# Minibinder variants against a DUF3224 domain-containing protein

The target is a DUF3224 domain-containing protein from Pseudonocardiaceae.

Target sequence: MIAGMSTTTGRFDLTRWDEDTYHDEHGVRLVAVSVAKAFEGGISGTSTARLLQALAKEGAAAYVGIEHVSAAVDGRSGTFVLQHCAVASDTGRQLTVEVVPNSGSGQLAGISGELTITVSPEGEHTYSFTYELG

Starting binder: MVMEQVSALRLAEEMVDYAEDGETKKFFKDAEELMKTAEELGFNKKLKELKENVEKYRKYVEKGELEEGAEEIVEFLYKFIRHVRRNALGI

In silico complex, binder last:
């Protein structure tokens, strides 16, 4: 057995953020968001995503999302899908971003892994992508 | 830090309501607290912008130009809210 986990890092910019609020009652707002990203670093390419956000009372929020990435990862070109699930409230924050099984194509066929995103106080996005090719 | 992000969202949303309703005393009370919270969060650039915009709003209020002032500060506060929300959710 050969362990094949790799970690790569970089940054991305949000290049599209289009919101569609489809519910706004009783202190709850639900928003569909169309997102595009430009990645630099170990992931080099672009993505698009669709998010569903829930914005609740007392600043609590959550989202789920599906993101299609078209990029080179450490020089290997292909596509893959990331699934997002996040919640933030006064009790904590949880964010998971994982490769959807069997979503890889091209040189990224068989990719699995998880992405960690950090947002600086200035709003800059950095990531750490831990992955393997199967 | 997540507690401060949630507090910042609450304060900024309250400030939007207070500006729209002409409740200027309540607005400035929340603004003082939001500035402290933004400092604790390390939002250095956004804190500078917040201070500048709140002071601009204060001048509108002093001139009795509440509607014009409210329009401008509310526009800023929605941008501030978006910044904090993205920070809190990691997006």
């Amino acid at each position: 057995m050969i362990a094949g986990m790799s970690t790569t890092t970089g940054r991305f910019d949000l290049t599209r953020w289009d919101e569609d609020t489809y519910h706004d009652e009783h202190g709850v707002r639900l928003v569909a968001v169309s997102v595009a990203k430009a990645f630099e670093g170990g992931i080099s390419g672009t993505s698009t995503a669709r998010l569903l956000q829930a914005l609740a009372k007392e600043g609590a929020a959550a989202y789920v999302g599906i993101e299609h990435v078209s990029a080179a990862v450490d020089g290997r070109s292909g596509t893959f899908v990331l699934q997002h699930c996040a919640v933030a409230s006064d009790t904590g924050r949880q964010l998971t971003v994982e490769v959807v099984p069997n979503s890889g194509s091209g040189q990224l066929a068989g990719i699995s892994g998880e992405l960690t995103i950090t947002v600086s106080p200035e709003g800059e996005h950095t990531y750490s992508f831990t992955y393997e090719l199967g | 830090m997540v507690m401060e992000q949630v507090s910042a969202l609450r304060l900024a949303e309250e400030m939007v309501d207070y500006a729209e309703d002409g409740e200027t005393k309540k607005f400035f009370k929340d603004a003082e607290e939001l500035m402290k919270t933004a400092e604790e969060l390390g939002f250095n650039k956004k804190l500078k912008e917040l201070k500048e915009n709140v002071e601009k709003y204060r001048k509108y209020v002093e001139k009795g130009e509440l509607e014009e002032g409210a329009e401008e500060i509310v526009e800023f506060l929605y941008k501030f809210i978006r910044h904090v929300r993205r920070n809190a959710l990691g997006i």

All structures and binding effects described here are computed rather than measured, so however plausible, they remain predictions.

## R85V and I91K

Binder R85, on helix 4, rests against target L55 near the like-charged R29. Terminal I91 touches target W17 and Y63 and hydrogen-bonds through its backbone to H125. The variant scores below the start, which remains the working design. No reliable bound structure emerges. Lysine may suit the aromatic site poorly, but the mutations' effects cannot be separated here.

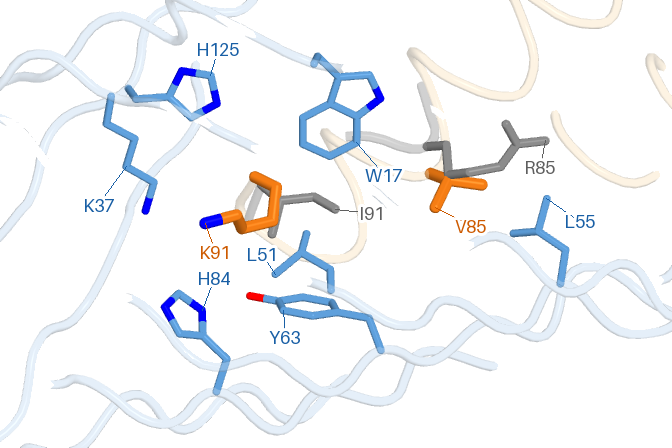
I91K and R85V, with old side chains gray, new ones orange, and target residues including W17, L55 and Y63 blue. Dashes in these pictures mark polar contacts in a single prediction; the text follows the consensus of the predictions, so the two can differ.

## V2L and A88L

V2, on binder helix 1, touches target G92 and R93, while the backbone of binder A88, on helix 4, hydrogen-bonds to R93. The pair comes out far ahead in the prediction and becomes the working design. Those contacts persist, and L88 reaches the target's A88. Binder Q5, R10 and R82 gain contacts with target R93, E58 and E19, respectively. Fuller nonpolar packing from either leucine may explain the gain.

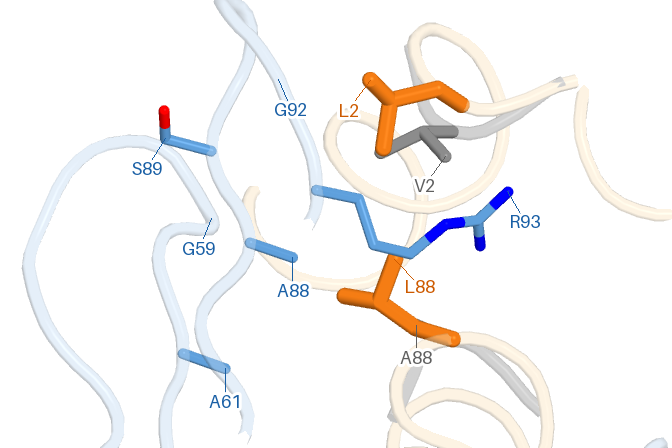
V2L and A88L beside target A88, G92 and R93.

## L88E and L89M

Binder L88 contacts target A88 and R93, and its neighbor L89 lies on target strand residues A61, A62 and Y63. The calculation strongly disfavors this variant. E88 keeps its partners, but M89 loses A62 and binder Q5 releases R93. Charge against alanine, or a poorer methionine fit, could be responsible.

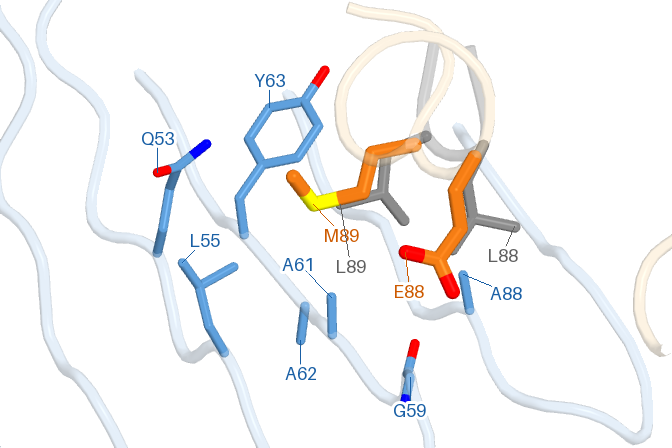
L88E and L89M near target A61, A62, Y63 and A88.

## N87E

On binder helix 4, N87 hydrogen-bonds to the target backbone at V119 and S120. The mutation is computed to be unfavorable. Glutamate touches V119 but makes neither bond, probably because it lacks asparagine's hydrogen-bond donor and is longer.

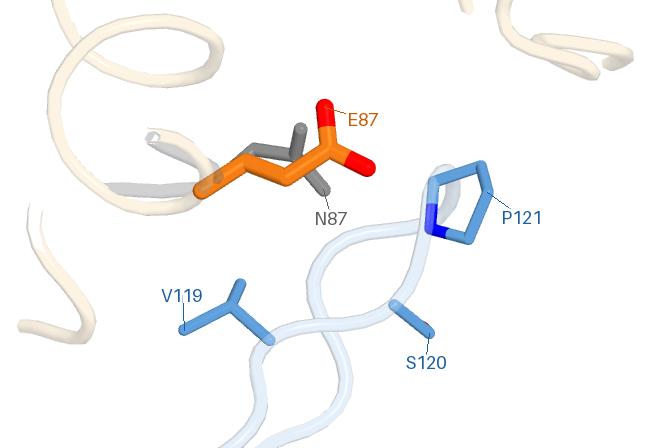
N87E with target V119, S120 and P121.

## E13Q and L88Q

E13, on binder helix 1, forms a salt bridge with target R29, and L88 sits against target A88. This variant falls behind the working design in the prediction. Q13 only grazes R29. Q88 adds a hydrogen bond to the target's G59 backbone, but binder Q5, V6 and L9 lose contacts, so the losses may outweigh the new bond.

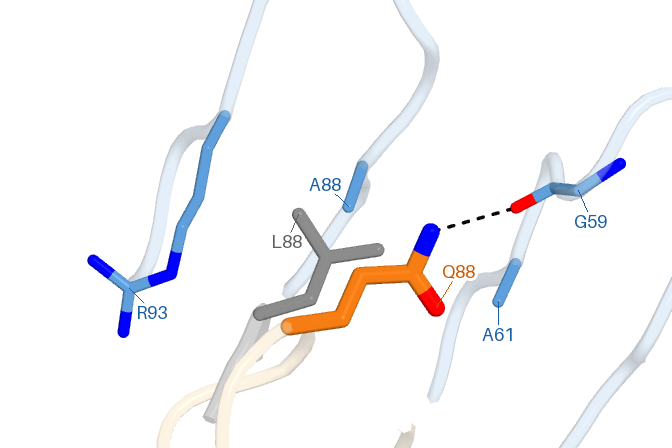
L88Q among target G59, A61, A88 and R93.

## L2S and R82H

Binder L2 covers target G92 and R93. R82, on helix 4, leans on target W17 and pairs with E19. Together the mutations score far below the working design. S2 retains only G92, H82 scarcely reaches E19, and binder Q5 and R85 lose hydrogen bonds. Both replacements may be too short.

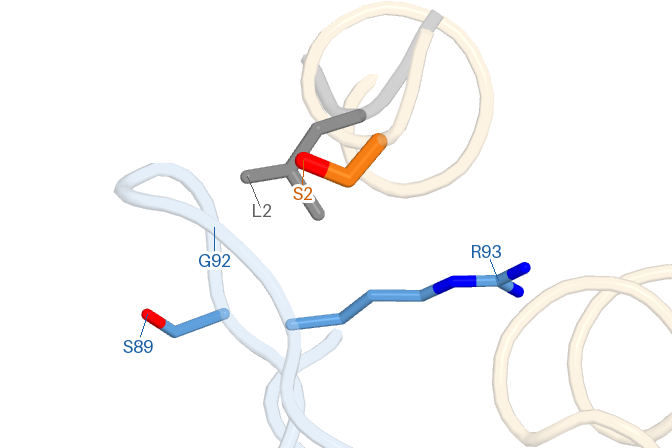
L2S near target S89, G92 and R93.

## L9M and R86I

L9, on binder helix 1, meets target L55 and G59, while R86, on helix 4, lies against target L14 and W17. The calculation favors the pair, and both join the working design. M9 keeps the same partners and I86 adds target V119, although binder R82 loses its salt bridge and N87 its bond to V119. Isoleucine plausibly suits this hydrophobic patch better than arginine, though M9 may contribute.

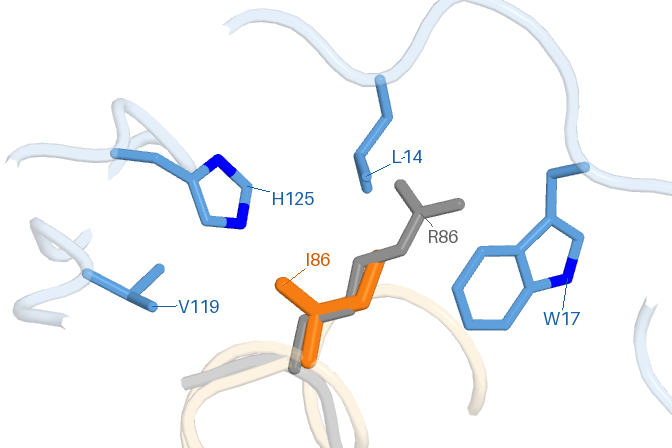
R86I with target L14, W17, V119 and H125.

## N44T and R82M

The backbone of N44, on binder helix 3, hydrogen-bonds to target E122, and R82 still touches target W17. The variant comes out behind in the prediction. Both contacts survive, leaving the result unexplained.

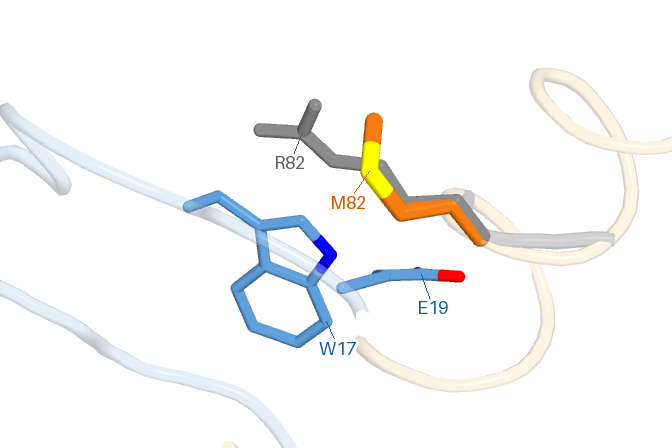
R82M beside target W17 and E19.

## I86Y

Binder I86 nestles among target L14, W17 and V119. Tyrosine is computed to be strongly unfavorable. It loses V119, although binder N87 regains its hydrogen bond there. The large, flat ring probably fits less well than a compact branched chain.

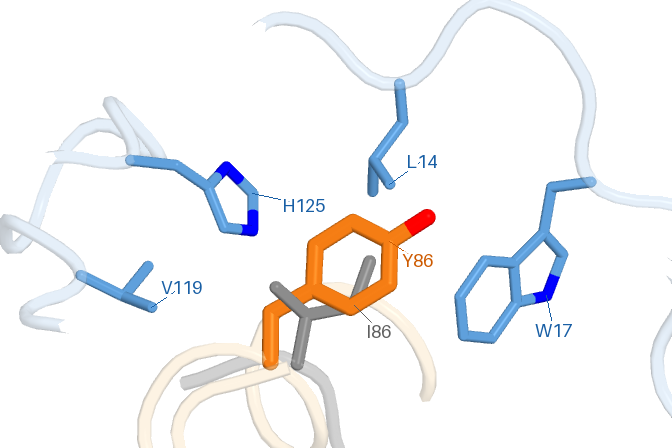
I86Y among target L14, W17, V119 and H125.

## N44Y and N87R

Binder N44 bonds through its backbone to target E122, and N87 bonds to the target's S120 backbone. This pair scores far below the working design. Y44 keeps its bond, while R87 bonds to both V119 and S120 and touches P121. However, binder Q5, M9 and Y78 lose contacts, suggesting that accommodating the extra bulk disturbs the interface elsewhere.

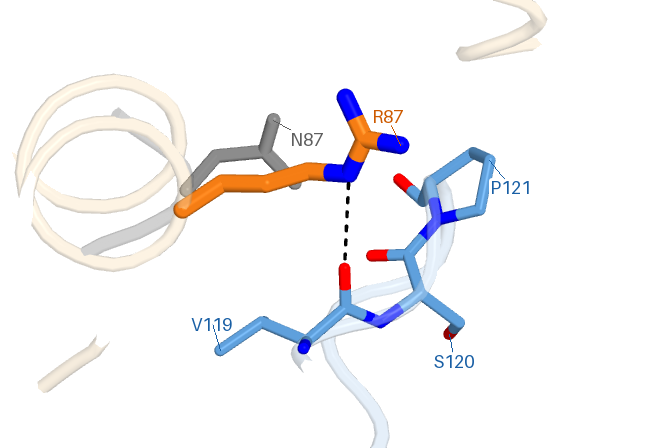
N87R against target V119, S120 and P121.

## L89Y

Binder L89 now occupies a hydrophobic site formed by target A61, A62, Y63, A86 and V87. The mutation is heavily disfavored by the calculation. Tyrosine reaches target Q53 and bonds to the A62 backbone but leaves A86 and V87, while binder I91 loses its bond to target H125. The new polar contact apparently cannot replace leucine's fit.

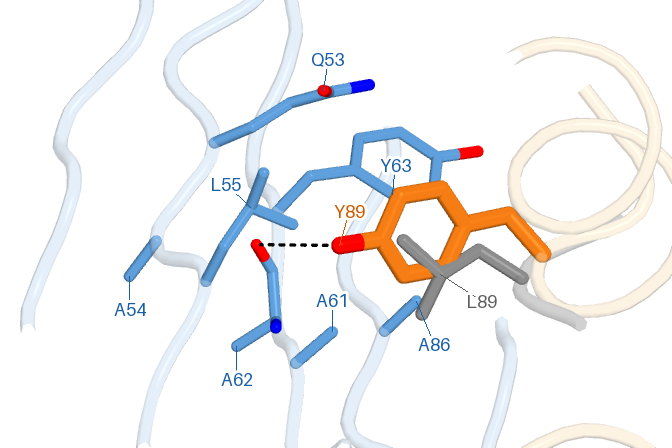
L89Y with target Q53, A62, Y63 and A86.

## I91A

The binder's terminal I91 touches target W17 and Y63, with its backbone bonded to H125. Alanine comes out far behind in the prediction. It keeps W17 but loses Y63, and the backbone bond moves to target K37. A methyl group seems too small to hold the terminus in place.

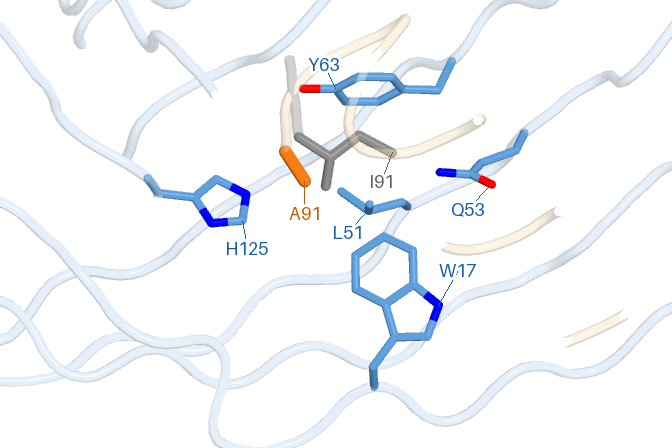
I91A near target W17, Y63 and H125.

## R85V

Binder R85 now forms a salt bridge with target E19, hydrogen-bonds to Q53 and touches L55. Valine scores above arginine and enters the working design. Of those contacts only L55 remains, and binder E13 also loses its bridge to target R29. The contacts do not explain the gain, though valine may avoid the cost of partly burying a charge. This points toward I91K as the liability in the first variant, albeit on a different background.

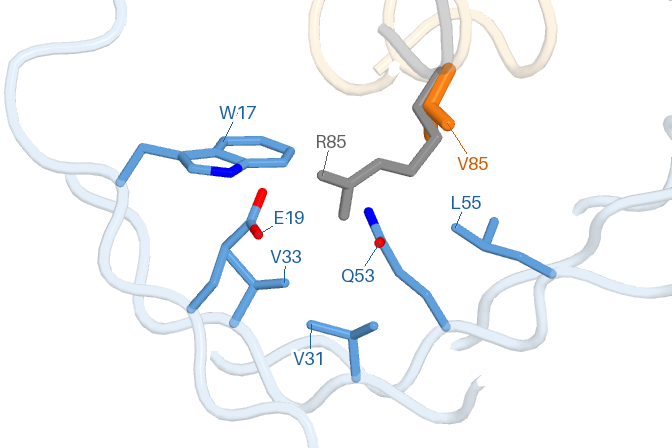
R85V beside target E19, Q53 and L55.

## N87Q and L89F

Binder N87 bonds to the target's S120 backbone, and L89 fills the site around target Y63 and A86. The combination is computed to be unfavorable. Q87 trades its bond for contact with target V119. F89 adds target A88, but binder M9 and V85 lose target L55. Either larger residue could be shifting the binder.

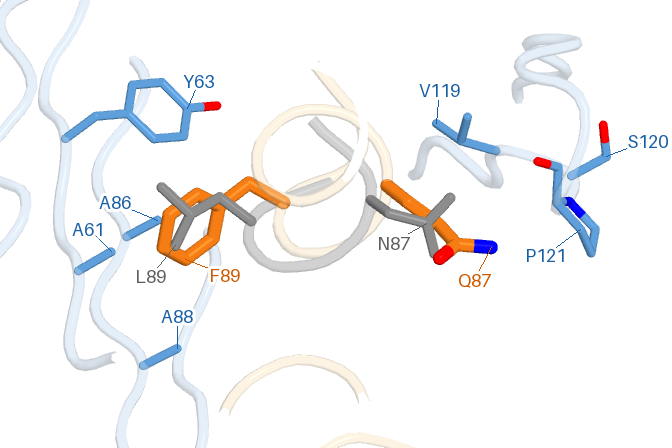
N87Q and L89F with target Y63, A88, V119 and S120.

## Q5F and I81V

Q5, on binder helix 1, hydrogen-bonds to target R93, while I81, on helix 4, only brushes target R29 and L55. The prediction puts this variant far behind. F5 hardly meets R93, V81 has no lasting contact, and binder L2 slides from target G92 and R93 to S89 and D90. Losing the hold on R93 is a plausible cause, though I81V may also matter.

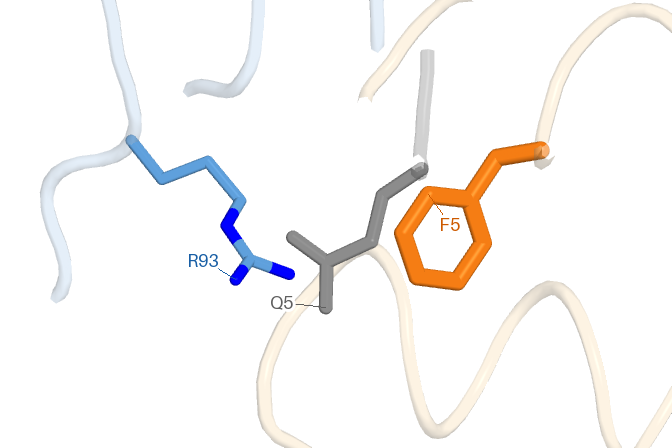
Q5F next to target R93.

## H83K and I91W

H83, on binder helix 4, bonds to the target's P121 backbone and touches E122. I91 lies against target W17, L51 and Y63. The calculation strongly disfavors the pair. Tryptophan reaches further target residues, including K37, E67 and H84, but K83 disengages, and binder M9 and I86 lose some packing. The lost loop contact or crowding by tryptophan could explain this.

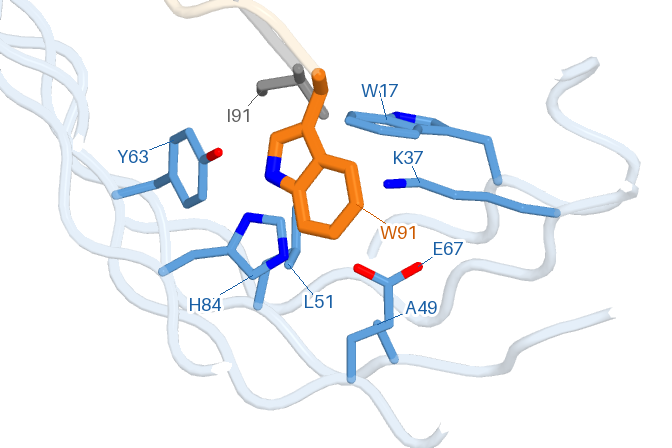
I91W among target W17, K37, Y63, E67 and H84.

## V6H and I86S

V6, on binder helix 1, touches target G59, S89 and D90, and I86 spans target W17 and V119. The variant scores far below the working design. H6 loses S89, S86 merely skims target V119 and H125, and binder Q5 loses its bond to target R93. Reduced nonpolar packing at either position is a likely reason.

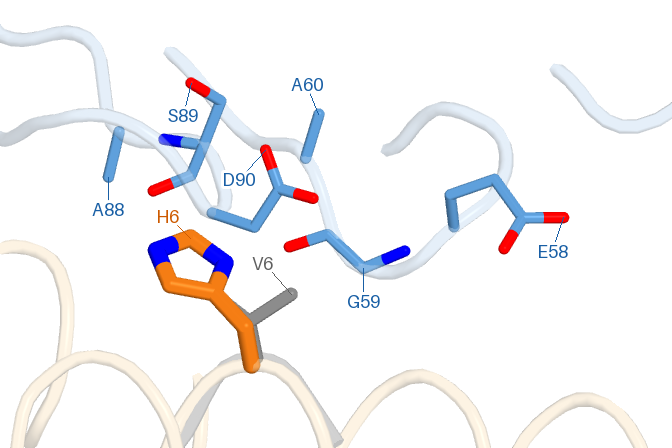
V6H near target G59, S89 and D90.

## The resulting design

The best design carries V2L, L9M, R85V, R86I and A88L. It comes out far ahead of the start in the prediction, with a confidently modelled interface.

Final binder: MLMEQVSAMRLAEEMVDYAEDGETKKFFKDAEELMKTAEELGFNKKLKELKENVEKYRKYVEKGELEEGAEEIVEFLYKFIRHVVINLLGI

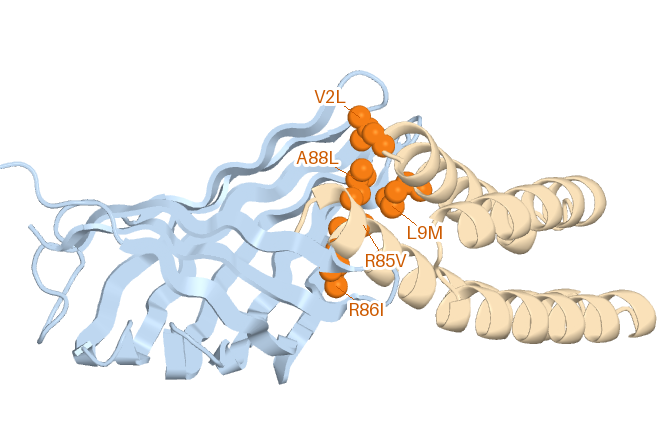
The final complex, with the target pale blue, the binder pale orange and side chains that differ from the start as orange spheres.

## What this target wants from a binder

The predictions favor medium-sized aliphatic side chains at the end of helix 4 and the terminus: V85 on target L55, I86 against W17 and V119, L88 on A88, L89 around Y63 and A86, and I91 against W17, L51 and Y63. Single mutations support the choices at 85, 86, 89 and 91, whereas 88 changes only in pairs.

Around this core, they favor binder N87 and H83 bonding to the target backbone at S120 and P121. On helix 1, they favor Q5 bonding to target R93, with nonpolar L2, V6 and M9 alongside. Of these positions, only 87 is tested alone.

Variants with aromatic residues at 86, 89 or 91, tiny ones at 2, 86 or 91, polar ones at 88, or longer ones at 87 are all disfavored. Extra local contacts often accompany losses elsewhere, so the calculation appears to prefer side chains that keep both helices seated.